Sixteen-Residue Patch or Single Hot Spot? Questions on a Nanobody Interface

The target is the Rib/alpha-like domain-containing protein from Limosilactobacillus balticus.
Target sequence: DKYAPEGQTINTKTGVVPDPADGIKNKDELPAGTKYTWKDTPDVSTEGNKPATVVVTYPDGSRDEVPVTVHVTKPSTASD
Starting nanobody, the first working design: EVQLVESGGGLVQAGGSLRLSCVASGIIIFSYDLAWYRQPPGNERDWVATIQDVDTYYADSVKGRFTVSRDNAKNTLYLQMNSLEPEDTATYYCWDMERYIWGQGTLVTVSS

This is the structural model for those sequences.
């Protein structure tokens, strides 16, 4: 049976490569032992909405590719 | 209270090298995700380099010239800066990604 992973937007900061698992909204509907990897490292070098693809690898070795958006902002520089 | 303390900044001529250090004051650093940013005079703070566990990432403007590393035994983050250019002039800050803590900064001035 084919699974139906659902993508969601991930928020991150410039210079911070986020965890690809955070891009999958319905992880609790997927089998135990499912692995999440980036197809290509997202571009976190500048602010903006960046396209990325999460590879969802199931315990039987089958895979889905799930497009997601990585929303990149600069970290707060507040020191008080 | 945790503070990060940068050191190693100074005045250097173009083409020179500097190594910056960042240590945690008062505790052992448990974070595996650390980064360097820089703020040129009168400008916003921009990302320079990141180390996440064993992976390193660099802004395009510094690739091939800068190397980020850390020594967990010394609880220290490093930035090796080679082939410095006047546009590298900035206050350099280390940042702990898990605690959202900045250091106070160390000034690097690169003269032409």
């Amino acid at each position: 049976d084919k699974y139906a992973p659902e993508g969601q937007t991930i928020n991150t900061k410039t210079g911070v490569v986020p965890d690809p698992a955070d891009g999958i909204k319905n992880k609790d509907e997927l089998p135990a032992g499912t692995k999440y990897t980036w197809k290509d490292t997202p571009d976190v070098s500048t602010e903006g909405n960046k396209p990325a693809t999460v590879v969802v690898t199931y315990p039987d070795g089958s895979r889905d590719e799930v497009p997601v958006t990585v929303h990149v902002t600069k970290p707060s520089t507040a020191s008080d | 209270e945790v503070q990060l303390v940068e050191s190693g900044g100074g005045l250097v001529q173009a083409g020179g090298s500097l190594r910056l250090s960042c240590v945690a004051s008062g505790i052992i650093i448990f974070s595996y995700d650390l980064a360097w940013y820089r703020q040129p005079p009168g400008n916003e703070r921009d990302w320079v380099a990141t180390i996440q566990d064993v992976d390193t990432y660099y802004a395009d403007s510094v690739k091939g010239r800068f190397t980020v590393s850390r020594d967990n035994a010394k609880n220290t983050l490093y930035l090796q800066m080679n082939s410095l250019e006047p546009e590298d002039t900035a206050t350099y800050y280390c940042w702990d990604m898990e605690r959202y803590i900045w250091g106070q900064g160390t000034l690097v001035t690169v003269s032409s």
Structures and outcomes here are all computed, not measured in a laboratory. Residues are numbered sequentially along each chain shown.

In the binder's second CDR, Gln52 hydrogen-bonds to the backbone of target Val17 and packs against that residue, while Tyr57 packs on target Val17 and Thr41. In the third CDR, Met97 packs on target Val16. What happens in a mutant with Gln52 to Tyr, Tyr57 to Phe and Met97 to Asp?
Result: The mutant scores far below the working design, which stays unchanged. The model finds no dependable placement for any of the three new side chains, so the old contacts cannot be counted on. Asp puts a charge where Met met a nonpolar valine, a plausible drawback, but the three effects cannot be separated.

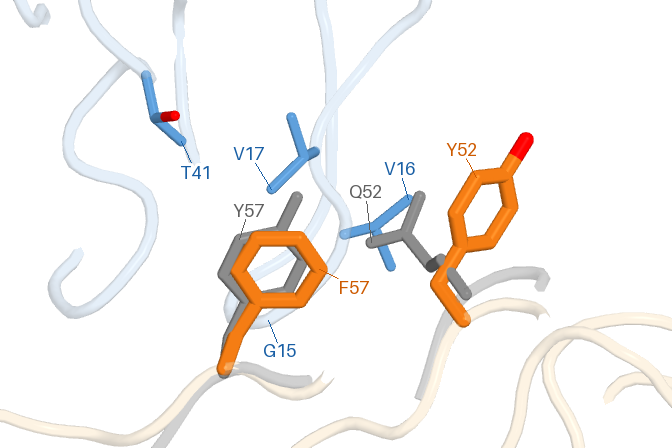
Close-up of Gln52 to Tyr and Tyr57 to Phe, old side chains gray and new ones orange, with target residues Gly15, Val16, Val17 and Thr41 in blue. Each close-up shows one of several predicted models, with close polar atoms joined by dashes; the text goes by what most predictions agree on, which may be fewer bonds.

Consider Gln52 to Arg and Met97 to Arg, at the same two contact positions, together with Val54 to Thr. Val54 is in the second CDR and has no steady target contact. How does this mutant compare?
Result: It underperforms in silico by a wide margin, and the working design is kept. None of the three replacements has a reliably modelled position. Two added positive charges probably sit poorly beside the target's valines, though the mutant cannot show which replacement matters most.

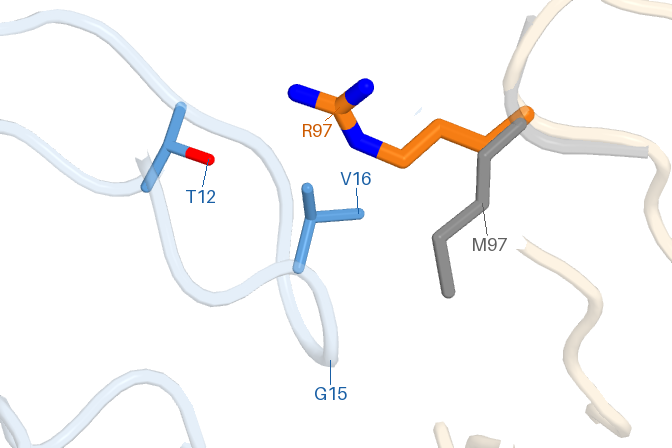
Close-up of Met97 to Arg, with the variant laid onto the earlier design's pose and target residues Thr12, Gly15 and Val16 drawn.

Now a single replacement, Tyr57 to His. The tyrosine packs on target Val17 and Thr41 from the second CDR. Can another ring, smaller and more polar, take its place?
Result: This replacement alone is predicted to destabilize the complex strongly, so the working design does not change. The modelled interface becomes too uncertain to assign His57 any contact. A likely reason is that histidine's polar ring is a weaker partner for nonpolar Val17.

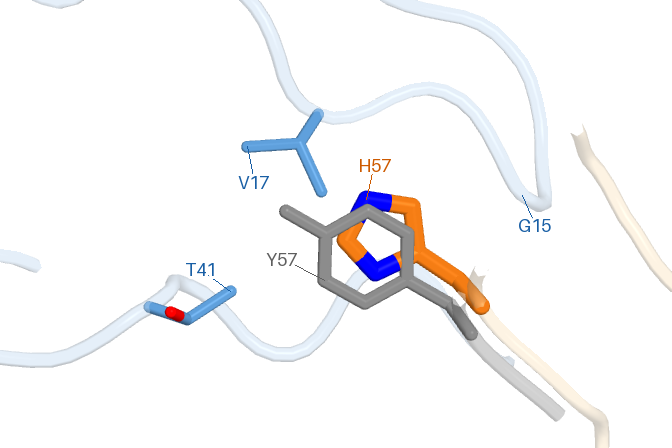
Close-up of Tyr57 to His, with target residues Gly15, Val17 and Thr41 drawn.

Ser31 belongs to the first CDR and makes no steady contact with the target. Does Ser31 to Ala, which removes a hydroxyl group, make any difference?
Result: Predicted affinity falls, though not drastically, and the working design remains in place. Ala31 also lacks a steady contact. Elsewhere, binder Tyr37 gains a hydrogen bond to target Thr14, which would normally look favorable, so the contacts leave the lower score unexplained.

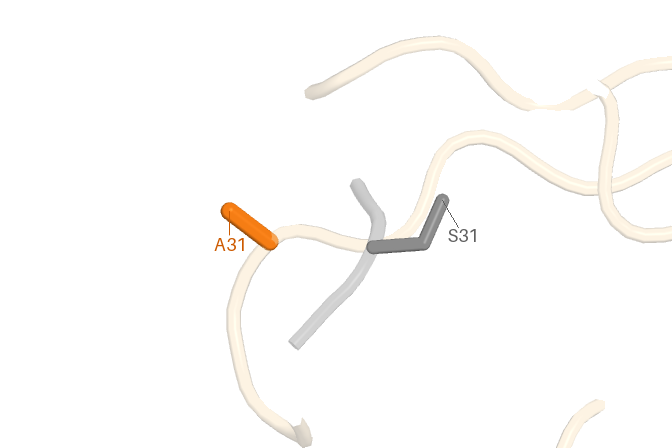
Close-up of Ser31 to Ala, with the old binder laid onto the new pose; no target residue is close enough to be drawn.

Three conservative replacements come together here: Ile28 to Leu and Ser31 to Leu in the first CDR, and Glu98 to Asp in the third. None of the original residues steadily touches the target. Where does the mutant rank?
Result: It scores below the working design, which is therefore retained. The new side chains make no steady contacts either, and Tyr37 again gains its hydrogen bond to target Thr14. Nothing at the interface accounts for the loss, and no single replacement can be blamed.

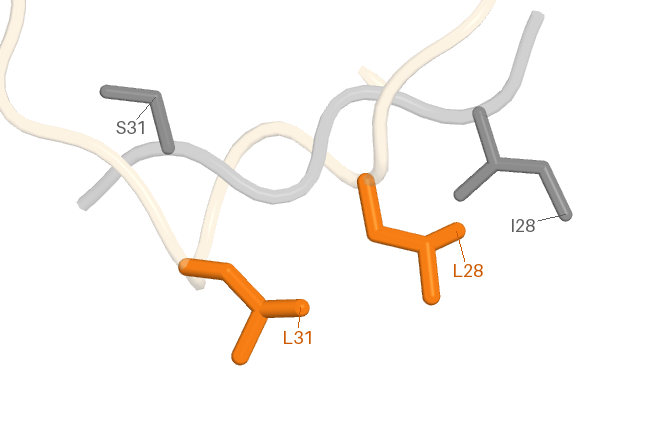
Close-up of Ile28 to Leu and Ser31 to Leu, with the old binder laid onto the new pose; no target residue is close enough to be drawn.

Return to Tyr57, beside target Val17 and Thr41. What if Tyr57 to Ser replaces the aromatic ring with a small polar side chain?
Result: The mutant is predicted to destabilize the complex by a large margin, leaving the working design as it was. No trustworthy contact can be assigned to Ser57. Serine is probably too small and too polar to replace the packing surface that tyrosine offers.

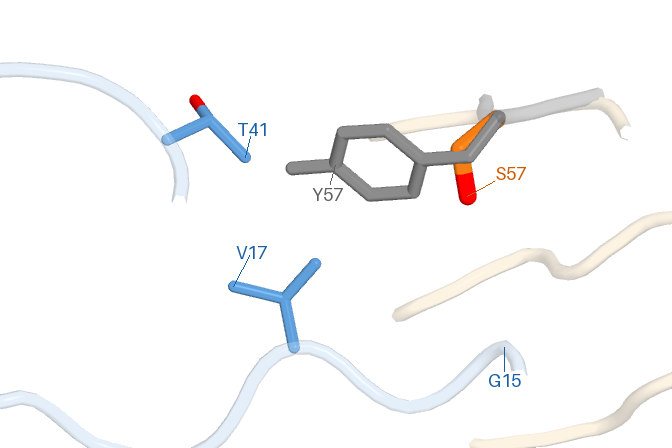
Close-up of Tyr57 to Ser, with target residues Gly15, Val17 and Thr41 drawn.

Trp95, in the third CDR, packs on target Lys13, Val16 and Pro75. A mutant combines Trp95 to Thr with Gln52 to Ile and Tyr57 to Val, both in the second CDR. Can smaller side chains serve at these three contact positions?
Result: In silico the combination falls far short of the working design, which carries on unaltered. All three positions lose their confident modelled contacts. The loss of tryptophan's broad aromatic surface may contribute, but the shared result does not isolate it.

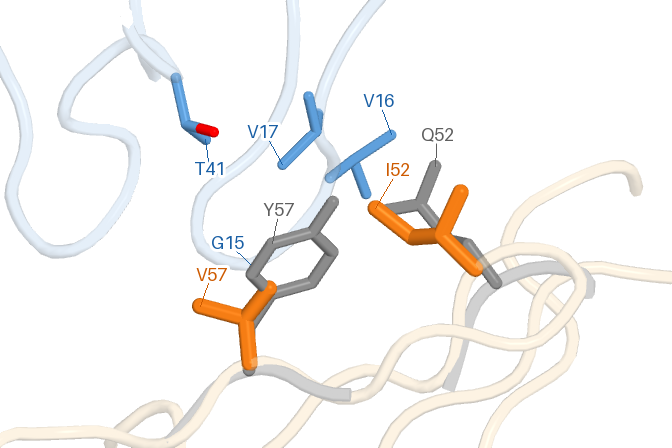
Close-up of Gln52 to Ile and Tyr57 to Val, with the variant laid onto the earlier design's pose and target residues Gly15, Val16, Val17 and Thr41 drawn.

The next mutant has Phe30 to Arg, Thr50 to Ser and Tyr57 to Ile. Phe30, in the first CDR, has no steady target contact. Thr50, in the second, hydrogen-bonds to the backbone of target Gly15 and packs on it. Tyr57 still packs on Val17 and Thr41. Which way does the score move?
Result: The mutant outperforms its parent in silico and becomes the working design. Ser50 keeps the hydrogen bond without the packing, Ile57 makes only light contact with Gly15, Val17 and Val44, and Arg30 has no steady contact. Tyr37 gains a hydrogen bond to target Thr14. Less bulk near Gly15 may help, but this mutant alone does not apportion the credit.

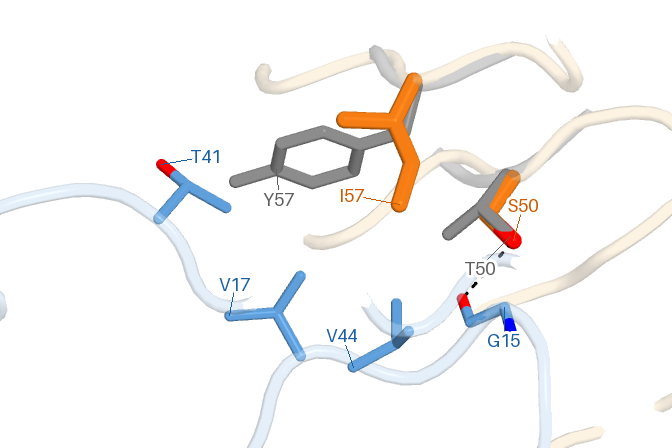
Close-up of Tyr57 to Ile and Thr50 to Ser, with target residues Gly15, Val17, Thr41 and Val44 drawn.

In the new working design, Gln52 packs on target Val16 and Val17 and keeps its hydrogen bond to the backbone of Val17. Arg99, in the third CDR, lightly contacts target Asp80. What follows from Gln52 to Tyr, Ile57 to Tyr and Arg99 to Gln together?
Result: Predicted affinity falls sharply, and the mutant is not carried forward. The model gives no dependable position for any of the three. Replacing Arg99 removes a positive charge near a negative one, a possible cost, though the other two changes are just as open to suspicion.

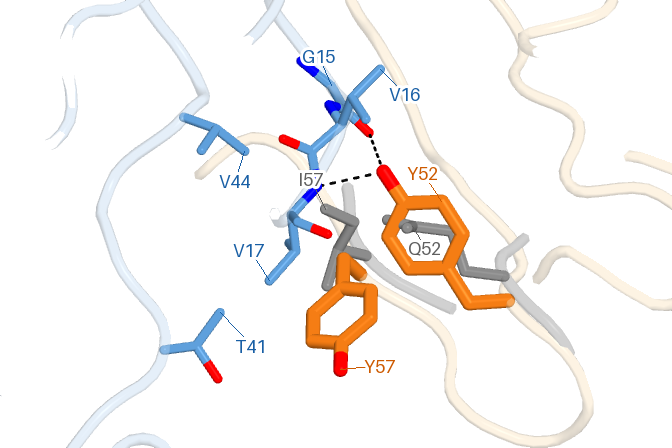
Close-up of Gln52 to Tyr and Ile57 to Tyr, with target residues Gly15, Val16, Val17, Thr41 and Val44 drawn.

Trp95 still packs on target Lys13, Val16 and Pro75. Does Trp95 to Asp, which places a negative charge near a lysine, suit the site?
Result: No; the mutant scores far below the working design, which is kept. Asp95 has no confidently modelled contact. Its possible attraction to Lys13 apparently does not make up for the lost aromatic surface against Val16 and Pro75.

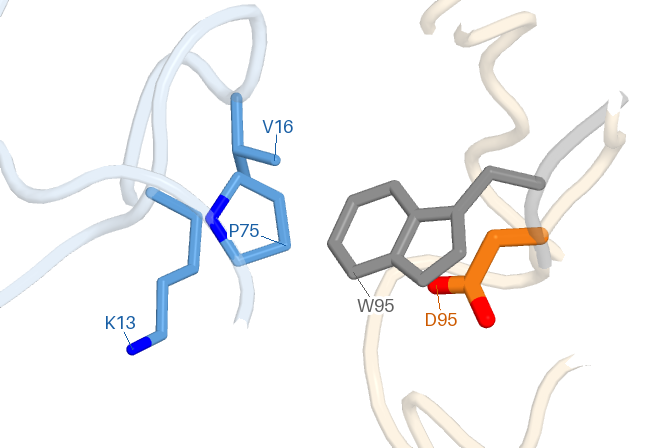
Close-up of Trp95 to Asp, with target residues Lys13, Val16 and Pro75 drawn.

Suppose position 95 stays nonpolar but gives up its aromatic ring: Trp95 to Ile. Is that enough?
Result: This mutant, too, is far behind in the predictions, and the working design stands. Ile95 keeps packing on Pro75 but loses Lys13 and Val16. Nearby, Tyr100 packs on Lys13 and Pro75, and the backbone of Arg45 hydrogen-bonds to Lys74. These gains do not offset the loss, probably because isoleucine offers much less surface than tryptophan.

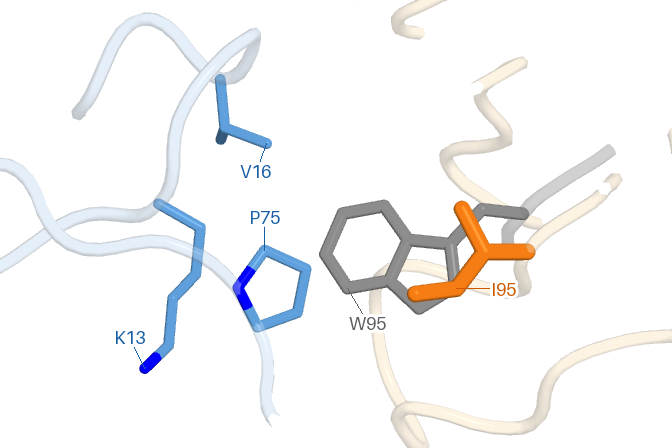
Close-up of Trp95 to Ile, with target residues Lys13, Val16 and Pro75 drawn.

Ile57 makes only light contact with target Gly15, Val17 and Val44. Would Ile57 to Tyr, restoring the starting residue by itself, score higher or lower?
Result: Lower, by a clear but not extreme amount, so Ile57 stays in the working design. Tyr57 recovers its packing on Val17 and Thr41, yet the prediction still favors isoleucine. A smaller nonpolar side chain may simply suit this spot better; the contact list alone would suggest the reverse.

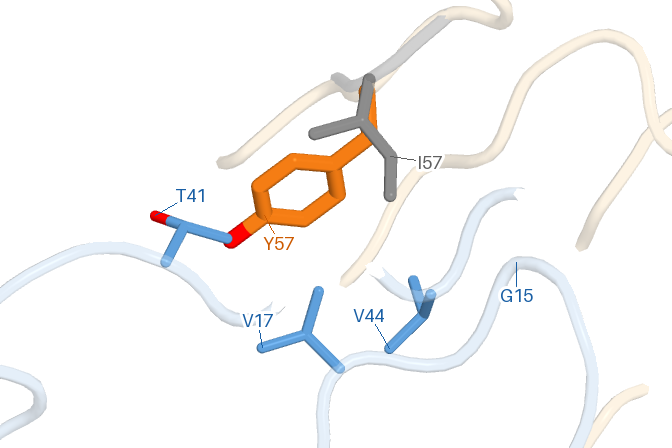
Close-up of Ile57 to Tyr, with target residues Gly15, Val17, Thr41 and Val44 drawn.

The same test applies to Ser50, whose side chain hydrogen-bonds to the backbone of target Gly15. What does Ser50 to Thr do, adding back one methyl group?
Result: It is predicted to destabilize the complex markedly, and the working design keeps Ser50. Thr50 retains the hydrogen bond and even adds packing on Gly15. The extra methyl may crowd this position, so more contact does not mean a better score.

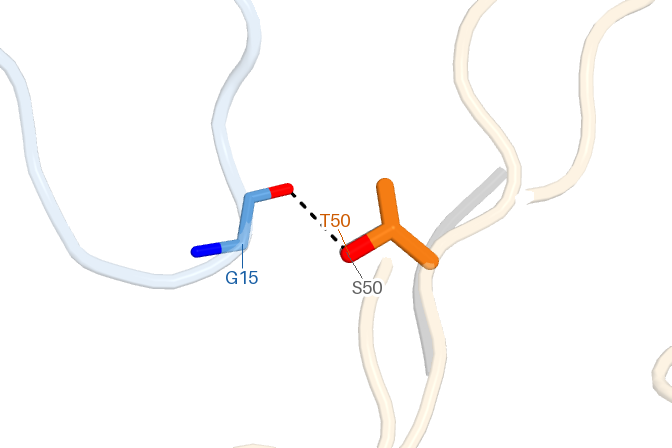
Close-up of Ser50 to Thr, with target residue Gly15 drawn.

Three residues without steady target contacts change at once: Ile28 to Ala and Ile29 to Val in the first CDR, and Tyr100 to Glu in the third. Can such a mutant shift the ranking?
Result: It can: the mutant scores above its parent and becomes the working design. The new side chains still make no steady contact, while Ile57 now packs on target Gly15. Glu100 adds a negative charge to a binder whose target site includes lysines, which may help at a distance, but the contributions remain unseparated.

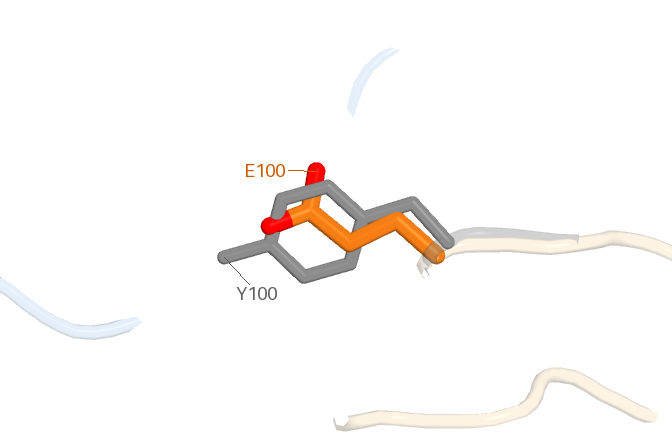
Close-up of Tyr100 to Glu; no target residue is close enough to be drawn.

At position 95, Trp95 to Phe keeps an aromatic ring but makes it smaller. Does aromatic character suffice against target Lys13, Val16 and Pro75?
Result: Not fully. The mutant underperforms, though less severely than the Asp and Ile versions did against their parent, and the working design is unchanged. Phe95 packs only on Pro75. The Tyr37 hydrogen bond to Thr14 and the Ile57 packing on Gly15 also disappear. Tryptophan's larger surface is the likely difference.

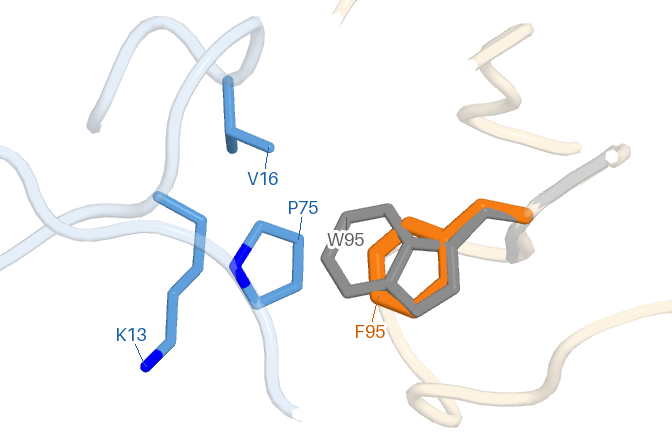
Close-up of Trp95 to Phe, with target residues Lys13, Val16 and Pro75 drawn.

Tyr32, in the first CDR, has no steady target contact. How does Tyr32 to Asn, a smaller and more polar replacement, affect the prediction?
Result: It is predicted to stabilize the complex, and the mutant becomes the working design. Asn32 makes no steady contact, and the Tyr37 hydrogen bond to Thr14 and the Ile57 packing on Gly15 are both lost. The listed contacts therefore do not explain the gain.

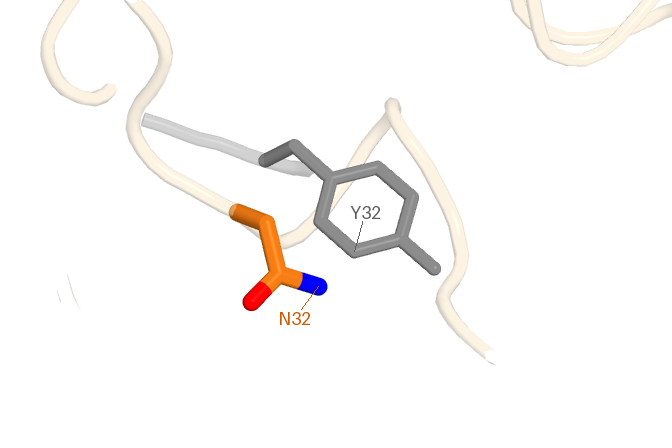
Close-up of Tyr32 to Asn; no target residue is close enough to be drawn.

This last working design is the overall best, and it ranks far above the starting nanobody in the predictions.
Final nanobody sequence: EVQLVESGGGLVQAGGSLRLSCVASGIAVRSNDLAWYRQPPGNERDWVASIQDVDTIYADSVKGRFTVSRDNAKNTLYLQMNSLEPEDTATYYCWDMEREIWGQGTLVTVSS

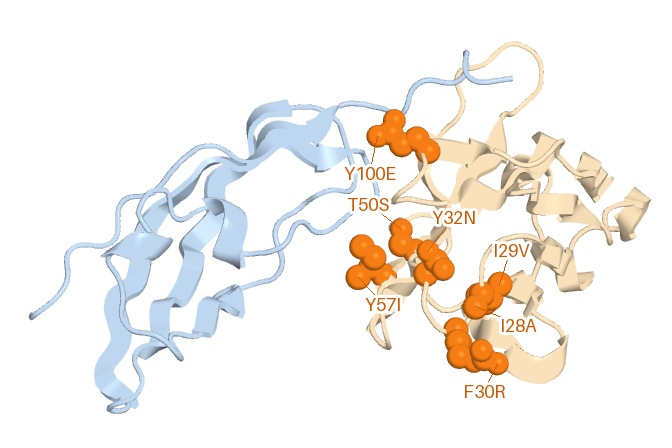
The whole final complex, target pale blue and binder pale orange, with the side chains that differ from the start shown as orange spheres.

What does this target want from a binder? The predictions favor a large aromatic side chain at position 95, where Trp spans Lys13, Val16 and Pro75; Phe costs something, while Ile and Asp cost far more. Position 50 calls for a small hydroxyl side chain that bonds to the backbone of Gly15, and Ser is strongly preferred to Thr. At position 57, Ile scores above Tyr, whereas His and Ser fare badly in the starting design; Phe and Val appear only in poor combinations, so they remain unresolved.

Gln52, bonded to the backbone of Val17, and Met97, packed on Val16, are best kept, although their replacements were tested only in groups. Around them, Tyr37, Trp47 and Trp102 supply aromatic packing, Arg45 packs on Thr77, and Glu44 and Asp46 form salt bridges with Lys74. These framework residues were never varied, so their importance is inferred from contacts alone. What to avoid is a small or charged residue at 95, extra bulk at 50, and the assumption that more contacts mean a better score: changes in the first CDR, away from steady contact, also moved the predictions both ways.